Side-chain changes in a nanobody directed at a Vibrio phosphatase

A loop tryptophan is the most distinctive residue of the site studied here, on a serine-threonine protein phosphatase from Vibrio ishigakensis. The binder is a nanobody of 116 residues, numbered sequentially and not by an antibody scheme.

Target sequence: MKRLLLMMPLLMSCVATGSSQLEDIAELRWEKRVFVIHSGEPKDVIALLKQNSYEIDDRHITWFVISDGQLQSNHVGEISSSFTRTALNDYFDSDYGVVLIGKDGGIKHRQNELELNTLFNKIDAMPMRRSEMRSREI

Starting nanobody: QVQLQESGGGLVQAGGSLRLSCVASGRLPDDAANVWFRQAPGKERKFVAAIQLTTTKYAESVKGRFTISRDNAKNTVHLQMNSLKPEDTAVYYCHSILTSSDEDYWGKGTQVTVSS

The tryptophan, target W30, is surrounded by binder A33, V35, F47, A50 and I97. Nearby, binder F37 and W106 rest against target M128, while binder Q39, E44 and R45 make polar contacts with target S135, H60, R136 and S131. All structures and binding outcomes are predictions from modeling, not measurements. Each step alters the template, meaning the best design so far, and is compared with it.

Step 1. A33Y replaces a CDR1 alanine that touches target W30. There is reason to expect that it makes binding much weaker. The variant has no reliable modeled position on the target, possibly because a tyrosine ring cannot fit where a methyl group meets the tryptophan. The template stays.

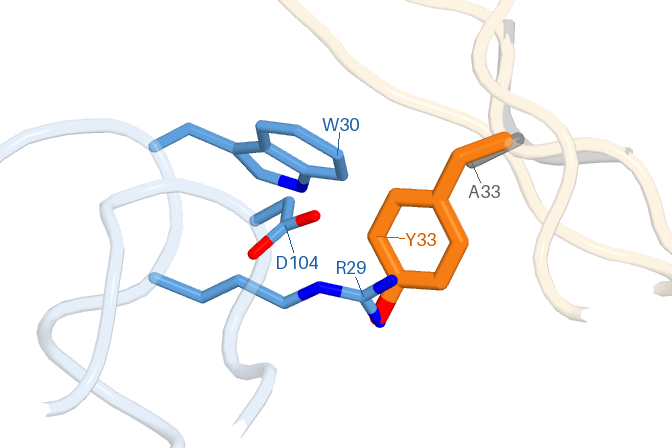
A33Y laid onto the template's pose near target R29, W30 and D104, with the old side chain gray, the new one orange and target residues blue. In every panel, a dashed line is a polar contact in that particular model; some don't hold up in repeat predictions, and the text doesn't count them.

Step 2. K57R changes a CDR2 lysine that lies against target E27 and hydrogen-bonds to its backbone. The predicted hold on the target is much looser, and the change is dropped. No dependable binding arrangement emerges. Charge is conserved, so arginine's broader guanidinium tip may be the difficulty.

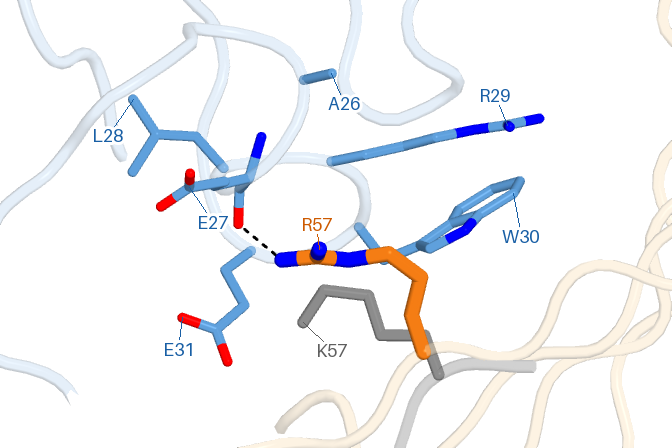
K57R beside target residues A26 to E31.

Step 3. A50F alters a CDR2 alanine that also meets target W30. Introducing it is predicted to lower binding sharply, and it is not kept. The complex cannot be modeled with confidence; the phenyl ring plausibly occupies space that the tryptophan needs.

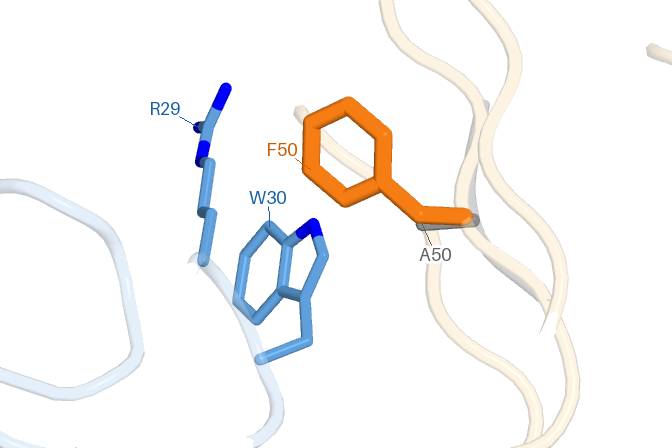
A50F laid onto the template's pose near target R29 and W30.

Step 4. V35A/A59V changes a CDR1 valine in contact with target W30 and a CDR2 alanine that grazes target E31. The pair is expected to weaken binding greatly and is discarded. The binder's placement becomes uncertain. Lost packing at the tryptophan or crowding near E31 could be responsible, and the two cannot be separated.

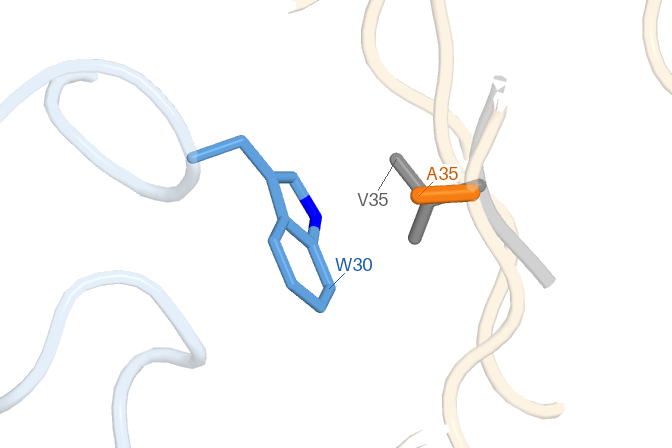
V35A next to target W30.

Step 5. A50R puts arginine in place of the CDR2 alanine against target W30. Predicted binding after this change is far lower, so the template stands. Again no trustworthy complex results. Since both an aromatic and a charged replacement fare badly, size is the likely shared problem.

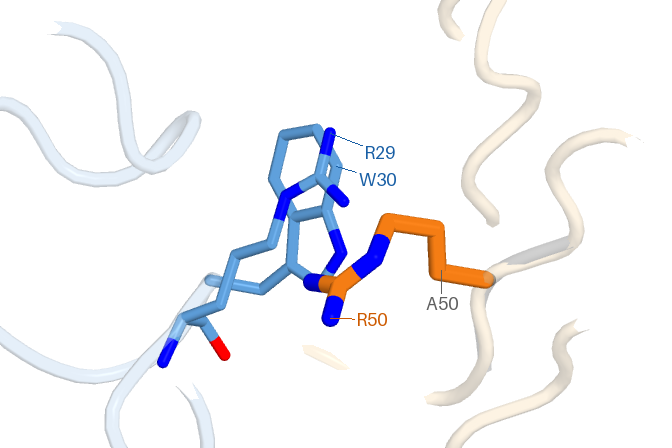
A50R laid onto the template's pose near target R29 and W30.

Step 6. D104R reverses the charge of a binder CDR3 aspartate that rests on target P127. There is reason to expect weaker binding, and the change is set aside. The model does not settle on a placement. A long cation may be unwelcome in the neighborhood of target K108.

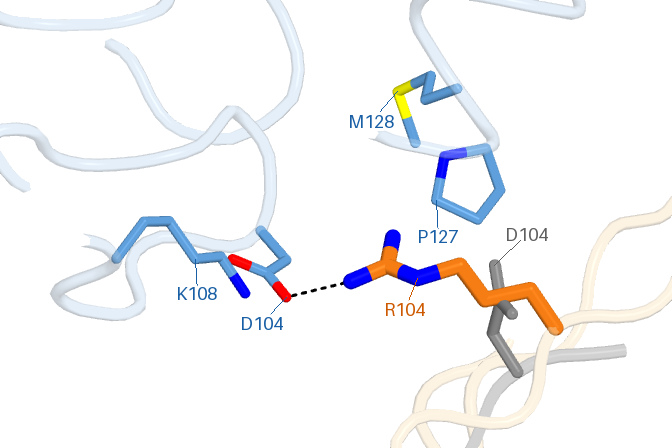
Binder D104R with target D104, K108, P127 and M128.

Step 7. Q52E changes a CDR2 glutamine that hydrogen-bonds to target R29. The computed hold on the target is tighter. E52 forms a salt bridge with R29, probably adding charge attraction to an existing contact with almost no change in shape. This variant becomes the template.

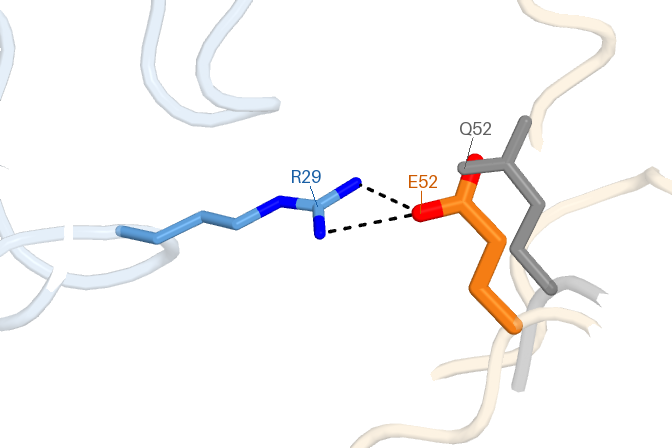
Q52E facing target R29.

Step 8. V35D/I97K places charges at a CDR1 and a CDR3 position whose aliphatic side chains both touch target W30. Introducing the pair is predicted to lower binding severely, and neither change is retained. No credible docked structure is found. Stripping water from charged groups beside the indole ring is probably costly, though either change could account for the loss.

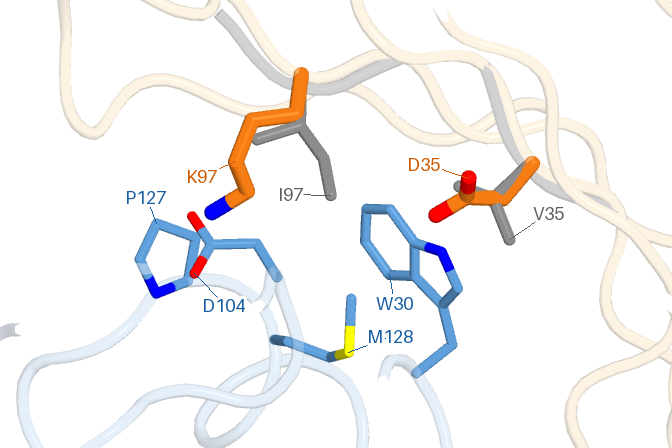
V35D/I97K laid onto the template's pose near target W30, D104, P127 and M128.

Step 9. T55R/D104E changes a CDR2 threonine with no stable target contact and the CDR3 aspartate against target P127. The pair is expected to improve binding, and both changes enter the template. R55 makes no lasting contact either, and E104 still rests on P127. The contacts do not explain the gain, so neither change can take the credit.

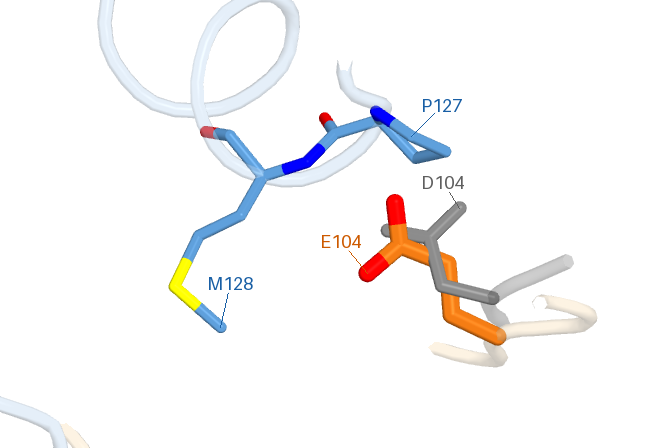
Binder D104E beside target P127 and M128.

Step 10. I97P replaces the CDR3 isoleucine that lies against target W30. Predicted binding afterward is essentially unchanged, and the template keeps isoleucine. P97 maintains the contact, suggesting that a compact nonpolar ring serves about as well as the branched chain.

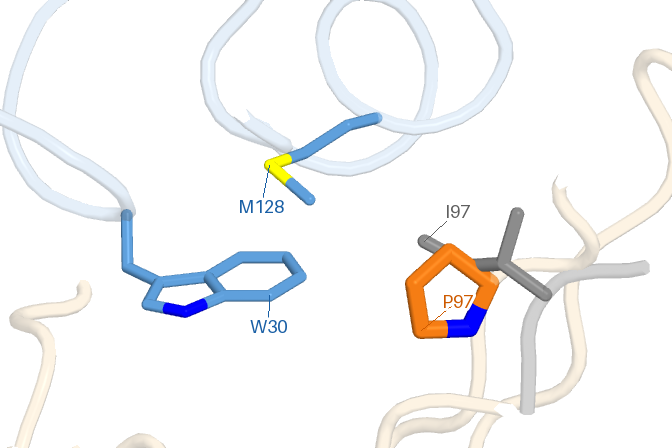
I97P near target W30 and M128.

Step 11. D102G/E104V removes two CDR3 acids: binder D102, close to the like-charged target D104, and binder E104, against target P127. There is reason to expect that this makes binding weaker, and it is not adopted. G102 has no persistent contact, while V104 still touches P127. Any relief of repulsion may be outweighed by a floppier loop or by lost attraction to target K108, but the changes are not isolated.

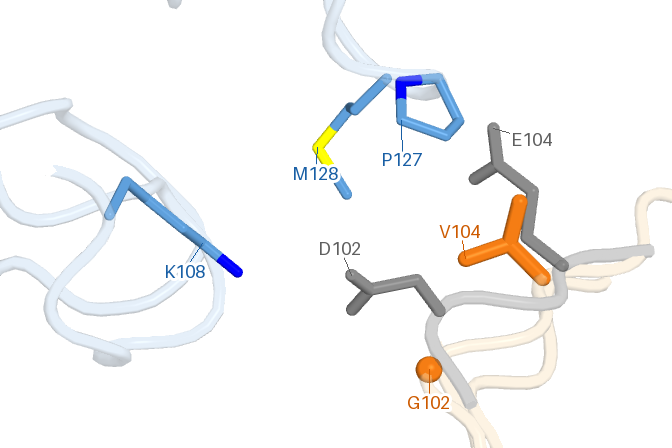
D102G/E104V near target K108, P127 and M128.

Step 12. D102F changes only the binder aspartate near target D104. The modeled hold on the target is much looser, so the aspartate stays. F102 merely brushes target K108 and apparently finds no hydrophobic partner. Despite its like-charged neighbor, the aspartate may support the loop's shape or the wider charge balance.

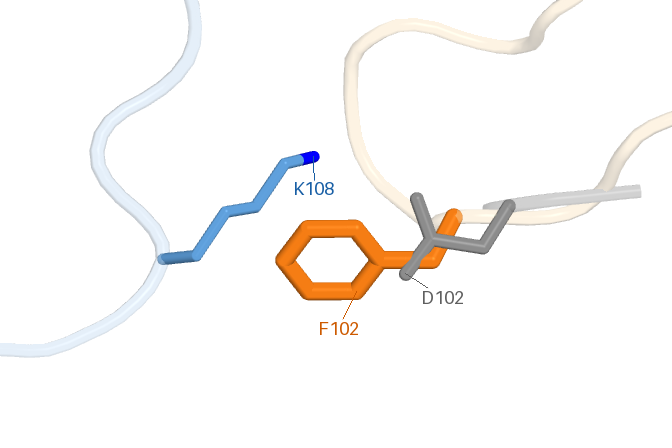
D102F beside target K108.

Step 13. I97F substitutes an aromatic ring for the isoleucine on target W30. Introducing it is predicted to raise binding substantially, and it joins the template. F97 contacts both W30 and target D104, and binder R45 now also lies snugly against target S131. The ring probably fills space that isoleucine and proline leave open, seating the binder more closely.

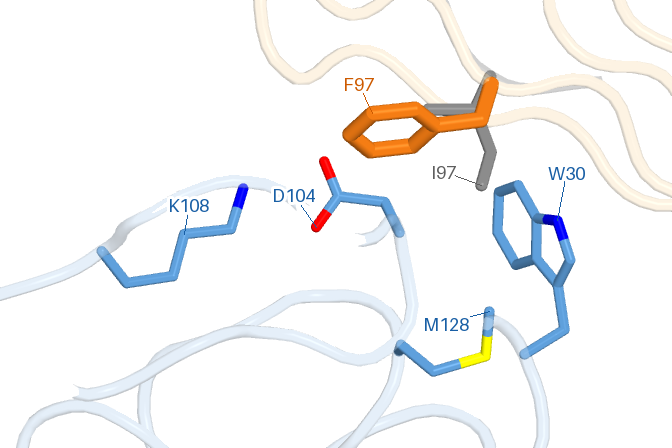
I97F among target W30, D104, K108 and M128.

Step 14. E103V changes a CDR3 glutamate that has no consistent contact with the target. It is expected to leave binding about as it is, and is not carried forward. V103 is equally detached, which likely explains why losing this charge matters little.

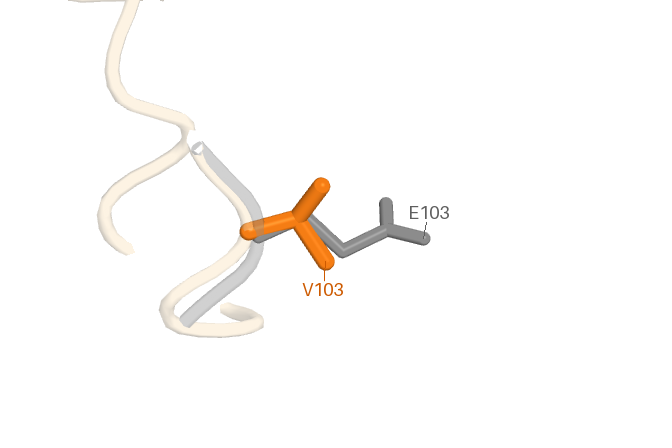
E103V, with no target residue close enough to be drawn.

Step 15. S100A removes the hydroxyl of a CDR3 serine that makes no stable target contact. Predicted binding after the change is much the same, and the template is unaltered. A100 gains no partner, so the hydroxyl appears dispensable.

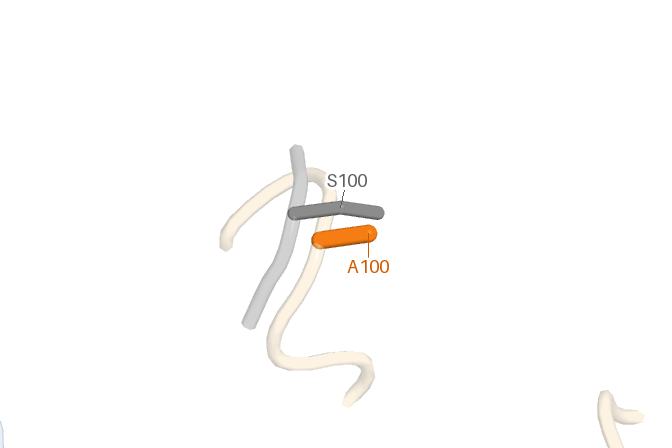
S100A, with no target residue near enough to appear.

Step 16. K57L changes the CDR2 lysine, which in the current template lies along target E27, hydrogen-bonds to the backbone of E27 and R29, and forms a salt bridge with E31. There is reason to expect binding that is neither stronger nor weaker, and lysine is retained. L57 gives up these interactions and leans on target R29. Nonpolar contact may compensate, or the lysine's bonds may contribute little once competition from water is counted.

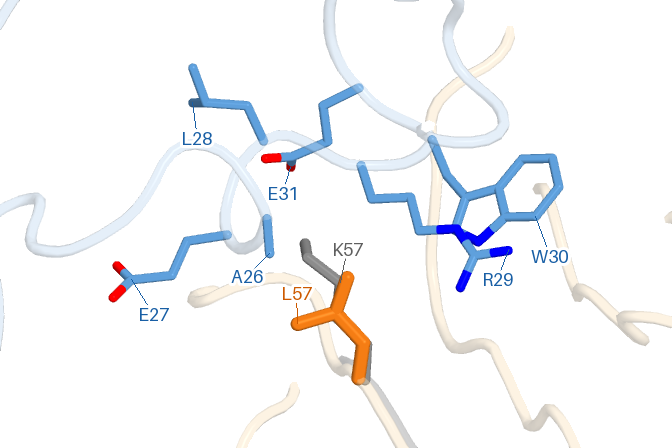
K57L beside target E27, R29 and E31.

Step 17. K57R/F97I changes that same lysine and the phenylalanine touching target W30 and D104. The predicted hold is far looser, and the template stands. R57 keeps the E27 backbone bond and rests on R29, but lacks the E31 salt bridge and the R29 backbone bond. I97 touches only W30, and binder R45 loses its close packing with target S131. Both changes probably contribute, given steps 2 and 13, though their shares are unknown.

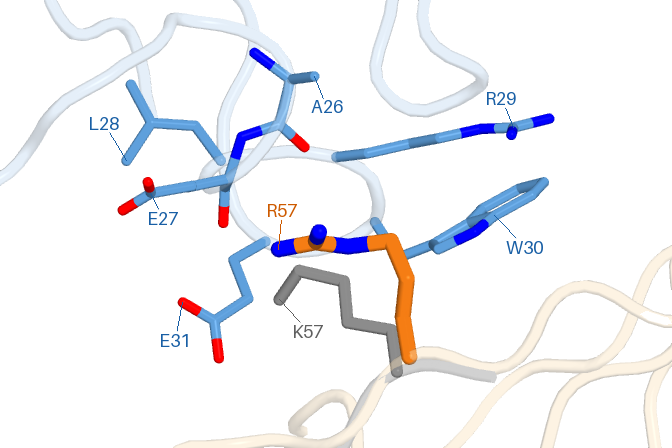
K57R with target E27, R29 and E31.

The best design is the template from step 13, carrying Q52E/T55R/I97F/D104E. Its interface is modeled with confidence, and its predicted binding is far better than that of the starting nanobody.

Final nanobody: QVQLQESGGGLVQAGGSLRLSCVASGRLPDDAANVWFRQAPGKERKFVAAIELTRTKYAESVKGRFTISRDNAKNTVHLQMNSLKPEDTAVYYCHSFLTSSDEEYWGKGTQVTVSS

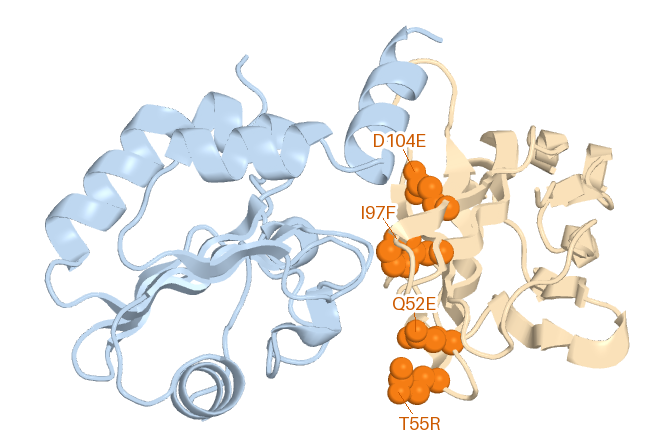
The final complex, with the target pale blue, the binder pale orange and side chains that differ from the start as orange spheres.

The predictions favor a fitted, nonpolar pocket around target W30: alanine at binder positions 33 and 50, V35 and F47 retained, and phenylalanine at 97, the clearest single gain. They also favor glutamate at binder 52 opposite target R29, aspartate at 102, and an acid at 104 against target P127, although the benefit of E104 is inseparable from that of R55. Binder 57 accepts lysine or leucine, while 100 and 103 tolerate the changes tried. The final model also has binder F37, H95 and W106 around target M128, and polar contacts from binder Q39, E44 and R45, none of which is varied here. The predictions argue against bulk at binder 33 and 50, charges placed together at 35 and 97, arginine at 57 or 104, and phenylalanine at 102.